The target is a ribonuclease R winged-helix domain-containing protein, possibly just one domain of it: MGFKELLKEDQRLVILRSLHDMTGYEANESILDSCLDTYGHNISRDAVRTHLAWLEEQGFIEIRSVLDCQVAKLTGRGEDVATGQAVVPGVKRPRA

The starting design is a 92-residue minibinder: DLADEIAELFEEDDDSDEGLERGLELMAYFYRKHGIRMAARRLEQARRILRSPDSGEETPEIREFLRILRNNFKAIFRMIMRRERRRRREAQ

Predicted structure:
């Protein structure tokens, strides 16, 4: 597994954990980009949208549009991955 | 202390227009002070929506947008405060 793939897996975990910390388990894409930046991941808005599409395909989040901004909401399966209750390929395993 | 004032506002679940506007104003200032420019710009956008002369009747979509942002900013505020505490410990 290459370094770029490890970064992507960490970025996905940051997104899921950030959503888990939100009241209502949801956040718009700009907020998630700011969360990623706080953890040292300075990625483009397009890269965030690519992660969100991937996470939705896996069933870890649901996406809807509010005022032309994507809002991601954590699913029960996504919560299991965010907390380490489930470990899946493509998302970094959280530490305690 | 500004951080304490923001923390107190987060303990009150005030959905009134005045409470929401005050909280957004304080958070925008706080985020600019701490260099979180993207979040501060989103806060300013929300403030302009609240002050729009066209908002005689609030649309459900606008209210939902603002509620989601308020909840998200609380989490970002907590992340910033954790980072500030780590920096202070490491700097001693």
């Amino acid at each position: 597994m290459g370094f770029k793939e490890l970064l992507k897996e960490d970025q996905r975990l940051v997104i899921l954990r950030s959503l888990h910390d939100m009241t209502g388990y949801e956040a718009n894409e700009s907020i998630l980009d700011s969360c990623l930046d706080t953890y040292g991941h300075n990625i483009s808005r397009d890269a965030v949208r690519t992660h969100l599409a991937w996470l939705e395909e896996q069933g870890f989040i649901e996406i809807r549009s509010v005022l032309d901004c994507q809002v991601a909401k954590l699913t029960g399966r996504g919560e299991d991955v965010a907390t380490g209750q489930a470990v899946v390929p493509g998302v970094k395993r959280p530490r305690a | 202390d500004l951080a304490d004032e923001i923390a107190e506002l987060f303990e009150e679940d005030d959905d009134s227009d005045e409470g929401l506007e005050r909280g957004l104003e304080l958070m925008a200032y706080f985020y600019r002070k701490h260099g979180i420019r993207m979040a501060a710009r989103r806060l300013e956008q929300a403030r302009r929506i609240l002050r729009s002369p066209d908002s005689g009747e609030e649309t459900p979509e606008i209210r939902e947008f603002l509620r989601i942002l308020r909840n998200n900013f609380k989490a970002i505020f907590r992340m910033i405060m954790r980072r500030e505490r780590r920096r202070r410990r490491e700097a001693q």

The site spans helical target residues (S30, I31, S34, C35, T38), strands (E26 to N28, R64 to V66, C69, V71) and loops (M22, T23, L67, D68). The binder meets it mainly with helix 4, joined by helix 3. Every structure and outcome here is a prediction, with no measured affinity behind it. Swaps always name binder residues, and each mutant is built on and compared with the running best, initially the starting design.

The first mutant is A75E, in helix 4, where the alanine rests against target M22. It ranks lower, and no reliable bound structure emerges. A carboxylate is probably a poor neighbor for the greasy methionine, with target D21 also nearby.

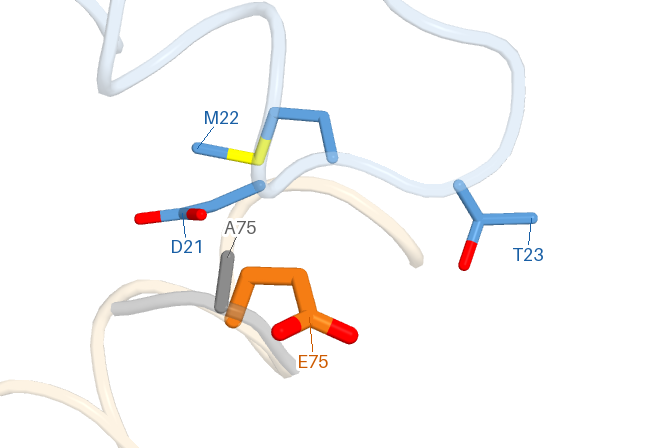
A75E beside target D21, M22 and T23, with the old side chain gray, the new one orange and target residues blue. Here and below, any dashes link polar atoms that lie close in one sampled model; a bond that most other predictions lack is treated as absent in the text.

Next is R42K/E64G/F65L. R42, in helix 3, hydrogen-bonds to target S30, touches C69 and lies near the target's R45, a like charge. In helix 4, E64 forms a salt bridge with target R64, and F65 covers target V66 and L67. The mutant is a poorer predicted binder and cannot be placed with confidence. Losing both an acid and an aromatic ring may cost it, but the three effects cannot be separated.

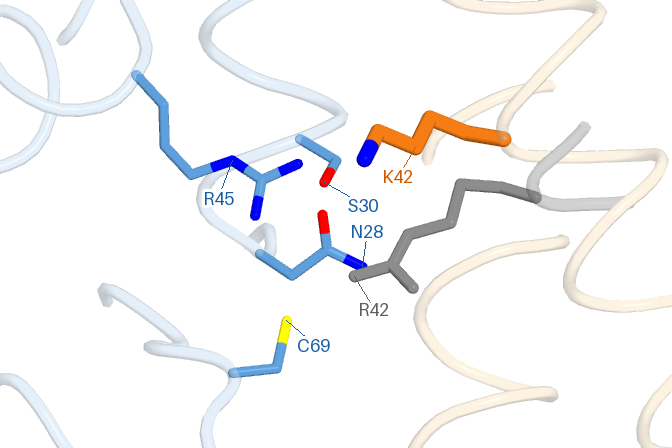
R42K with target N28, S30, R45 and C69.

E64D shortens the acid that pairs with target R64. It scores below the starting design, with an uncertain binding geometry. Perhaps aspartate reaches the arginine less easily in this background.

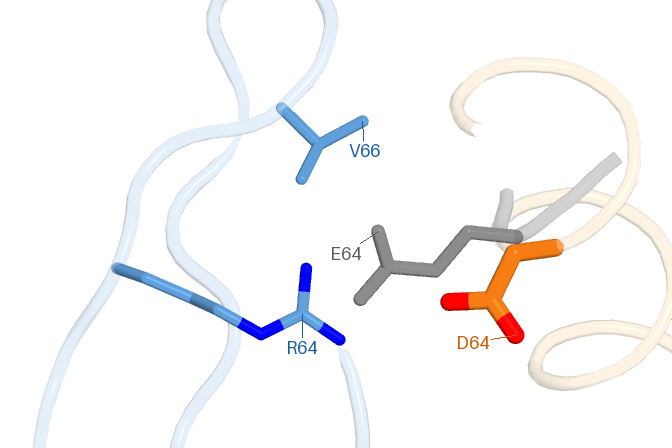
E64D with target R64 and V66.

R42D reverses the charge of the residue lying against target S30 and C69. The swap is computed to be favorable and becomes the running best. D42 hydrogen-bonds to both target N28 and S30, while binder R37 gains a salt bridge to target D33 and contacts with S34 and D37. A short hydrogen-bond acceptor seems to suit this polar spot, and it removes a likely repulsion from target R45.

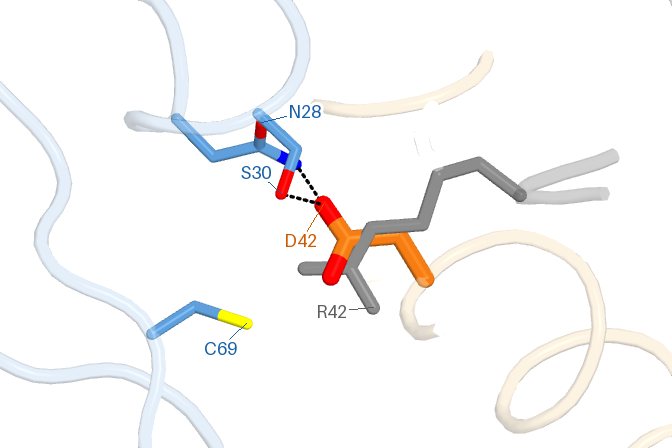
R42D with target N28, S30 and C69.

I68R/R78Q/R83Y alters three helix 4 residues. I68 lies against target E26 and V71, R78 grazes target D21 and T23, and R83 hydrogen-bonds to target T38 and touches Y39. The mutant ranks far lower, with no trustworthy pose. A long, charged residue may fit badly at 68, though losing the bonds from R83 could matter too.

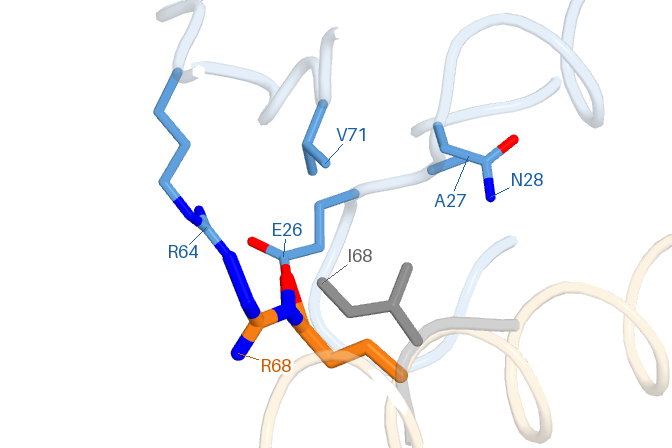
I68R with target E26, A27, N28, R64 and V71.

In E64D/F65P, the old residues pair with target R64 and touch target L67, respectively. This mutant is much less likely to bind, by the model, and its placement is unresolved. Proline is the natural suspect, since it removes the ring and lacks the backbone NH that a helix needs.

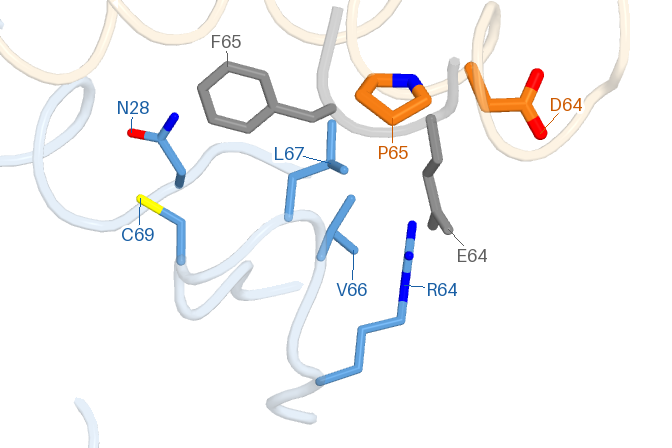
F65P and E64D with target N28, R64, V66, L67 and C69.

Q45I/R67E replaces a helix 3 glutamine touching target L67 and a helix 4 arginine that pairs with target E26 but sits near target R64. It ranks about level with the running best and is not kept. Neither new residue holds a steady target contact. The old contacts may be dispensable, or losing a repulsion may offset losing an attraction.

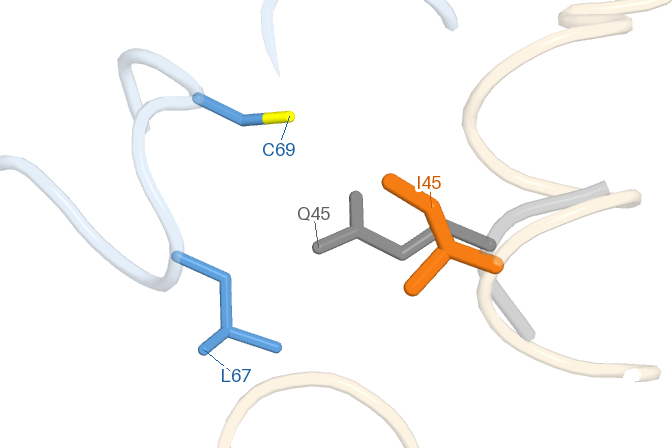
Q45I with target L67 and C69.

Q45L/E61L changes two residues that touch target L67, with E61, in helix 4, also hydrogen-bonding to its backbone. The pair is computed to be unfavorable. L45 has no lasting contact and L61 only brushes target V66. D42 gains a salt bridge to target R45, but binder R37 loses its bonds to target D33 and S34. Leucine cannot replace the side-chain hydrogen bond at 61, which may explain the decline.

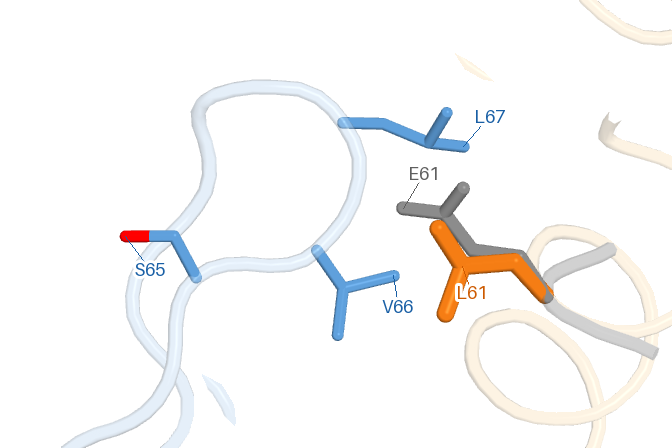
E61L with target S65, V66 and L67.

E64D returns, now alongside D42, again altering the partner of target R64. This time it scores about the same, and the running best stays. D64 keeps the salt bridge but sits near target E26, another acid. Aspartate can evidently reach, so its earlier cost seems to depend on the surrounding design.

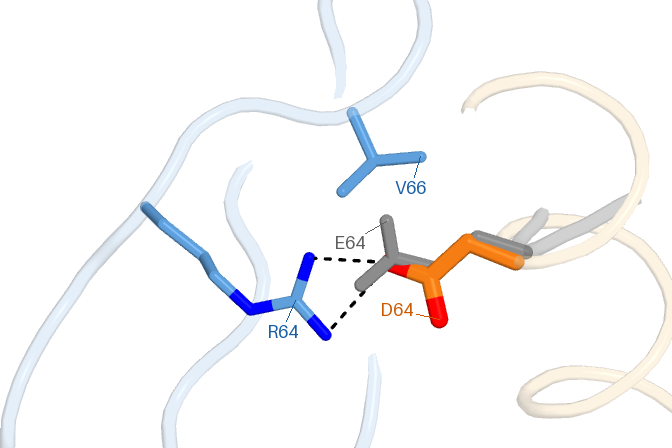
E64D with target R64 and V66.

D42M replaces the aspartate bonded to target N28 and S30. The result is a poorer predicted binder with no dependable pose. Methionine is longer and a weak hydrogen-bond partner, so it probably cannot satisfy those polar groups.

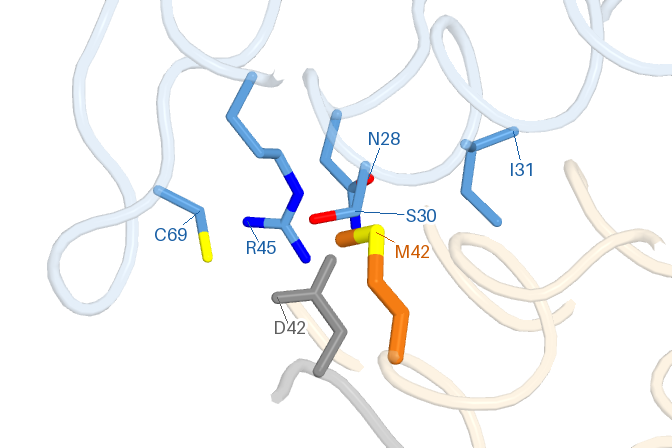
D42M, laid onto the earlier design's pose, with target N28, S30, I31, R45 and C69.

R37T/I68D/N71S spans both helices. R37, in helix 3, forms salt bridges with target D33 and D37, while I68 touches target E26 and V71, and N71 touches target T23. The mutant scores far below the running best, and its docking is uncertain. An acid at 68 would face target E26, a plausible repulsion, but the other two swaps may share the blame.

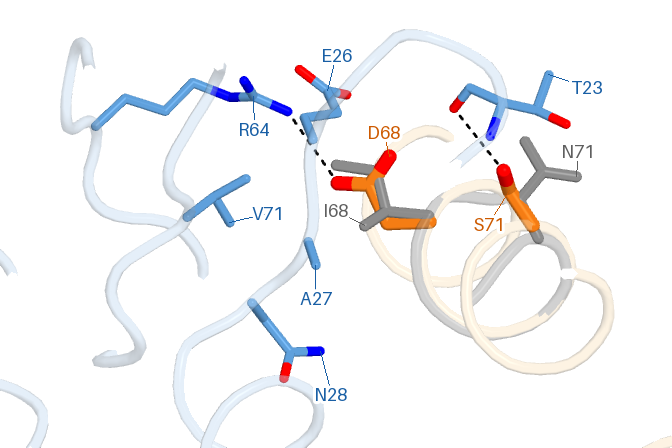
I68D and N71S with target T23, E26, A27, N28, R64 and V71.

In M38G/Q45R/E61R, M38 of helix 3 skims target S34, Q45 touches target L67, and E61 bonds to the backbone of that leucine. The mutant ranks higher, and all three swaps are carried forward. Binder R45 now bonds to the backbone of target L67, R61 bonds to that of target S65, and G38 just grazes target S30. Binder R37 loses its bonds to target D33 and S34. Long donors reaching backbone carbonyls are a plausible source of the gain, although no swap is isolated.

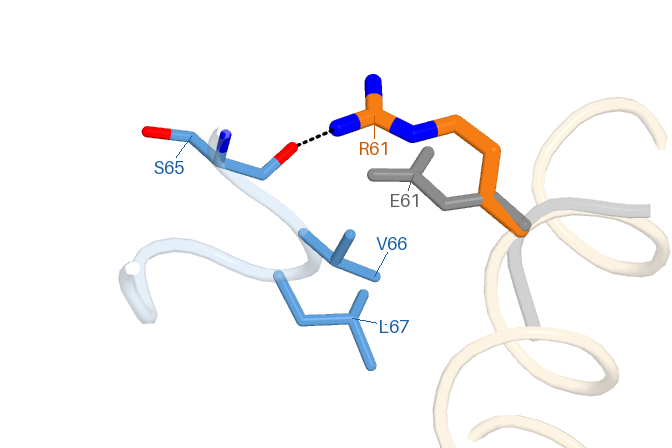
E61R with target S65, V66 and L67.

F65Y adds a hydroxyl to the ring lying on target V66, L67 and C69. It is more likely to bind, by the model, and becomes the running best. Y65 still covers target V66 and L67, now touches V71, and hydrogen-bonds to N28. Tyrosine seems to suit a nonpolar patch with a polar edge.

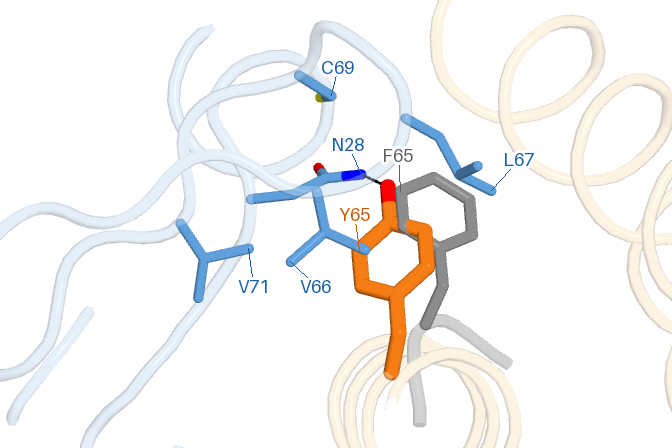
F65Y with target N28, V66, L67, C69 and V71.

I68V/A75V shrinks the residue against target E26 and enlarges the one against target M22. The pair scores above the running best and takes its place. Each valine keeps its predecessor's partner, so the contacts do not explain the gain. A subtly better nonpolar fit at either position is possible.

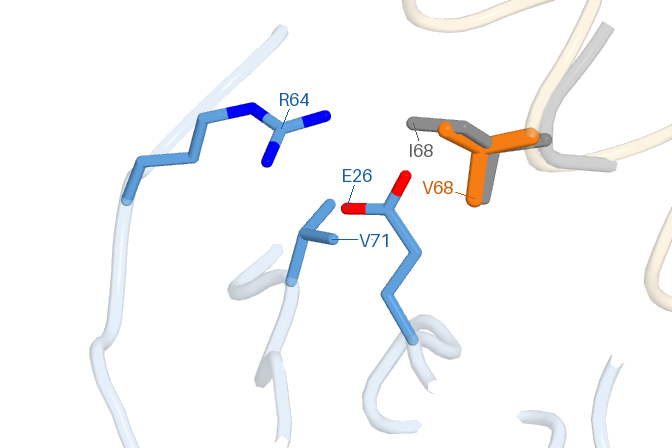
I68V with target E26, R64 and V71.

In D17N/A39I/R70K, D17 in helix 2 and R70 in helix 4 have no steady target contact, while A39 in helix 3 lightly touches target S30 and I31. The mutant is a far poorer predicted binder. I39 presses on both target residues, but the bonds from D42 to target N28 and from R61 to target S65 disappear, as does the contact of binder Y31 with target I31. The added bulk may push the binder out of position.

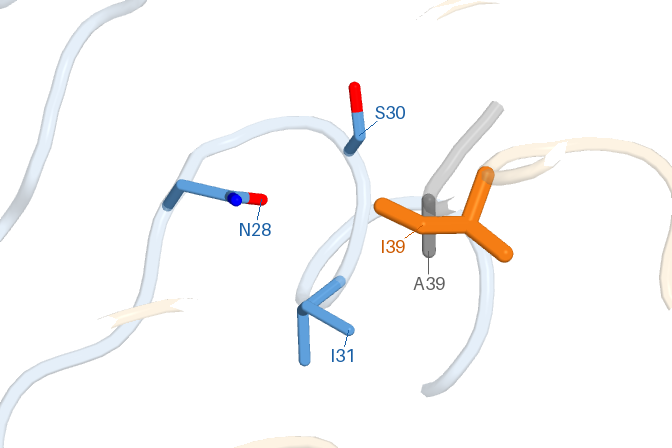
A39I with target N28, S30 and I31.

I36A/A39I/I80L combines the same swap beside target S30 and I31 with changes to loop residue I36, which grazes target S34, and to I80 in helix 4, which holds no steady contact. It ranks lower. A36 and L80 make only glancing contacts, and I39 again lies against target S30 and I31. Despite some new packing elsewhere, D42 again loses target N28, consistent with crowding at 39.

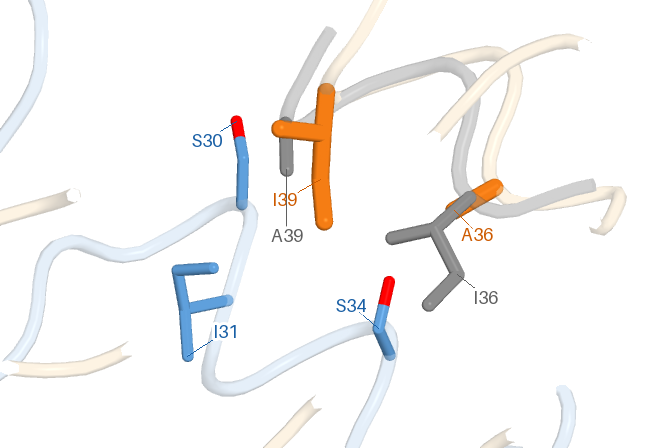
A39I and I36A with target S30, I31 and S34.

A39I/Y65F enlarges that alanine near target S30 and I31 and removes the hydroxyl bonded to target N28. The combination is computed to be strongly unfavorable. I39 touches target S30 and F65 still covers target V66 and L67, but neither F65 nor D42 bonds to target N28. Losing both bonds probably explains much of the drop. A39I never appears alone, yet the D42 bond vanishes in every mutant carrying it.

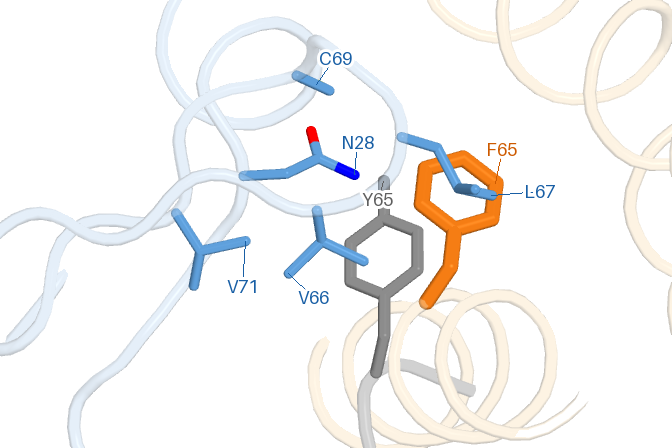
Y65F with target N28, V66, L67, C69 and V71.

I36Q/I62A changes two lightly engaged residues, I36 near target S34 and I62, in helix 4, near target L67. It ranks far lower. Q36 gains a hydrogen bond to target S34 and A62 still brushes target L67, while R61 loses its bond to target S65. These contacts hardly account for so large a fall. The isoleucines may help support the binder's own fold.

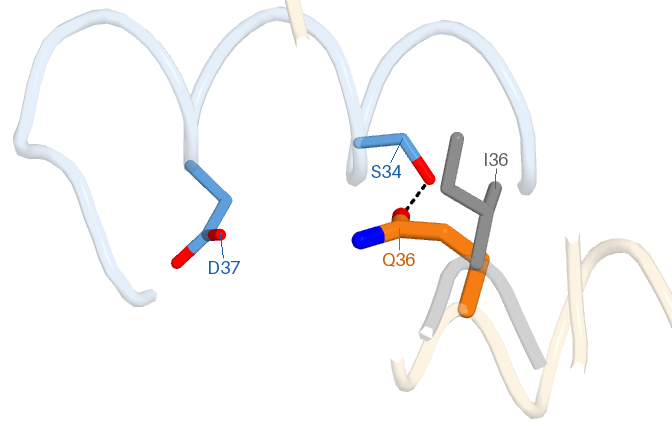
I36Q with target S34 and D37.

The overall best carries M38G/R42D/Q45R/E61R/F65Y/I68V/A75V. It ranks far higher than the starting design, and its interface is predicted with confidence: DLADEIAELFEEDDDSDEGLERGLELMAYFYRKHGIRGAARDLERARRILRSPDSGEETPRIREYLRVLRNNFKVIFRMIMRRERRRRREAQ

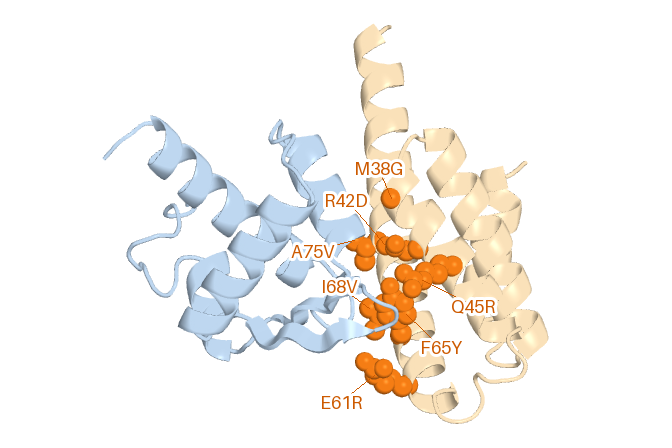
The whole final complex, with the target pale blue, the binder pale orange and side chains that differ from the start as orange spheres.

The predictions favor a binder that satisfies target N28 from several sides. Aspartate at 42 bonds to target N28 and S30, and tyrosine at 65 bonds to N28 while covering V66, L67 and V71. These two choices are supported by single swaps. N72, never varied, bonds to the backbone of target E26 and N28 and touches M22, A27 and I31.

Around that center, the favored design has long hydrogen-bond donors at 45 and 61 for the backbone of target L67 and S65, with binder R45 also pairing with target D68. Compact nonpolar residues at 68 and 75 meet target E26 and M22. Binder Y31, I49, L69 and N71 complete the packing against target I31, L67, N28 and T23, respectively.

The predictions argue against arginine or methionine at 42 and glutamate at 75. On the weaker evidence of combined swaps, they also disfavor bulk at 39, leucine at 61, loss of the ring at 65, charge at 68, and replacing I36 and I62 together. An added contact is of doubtful value if it costs the hydrogen bonds to target N28 or S65.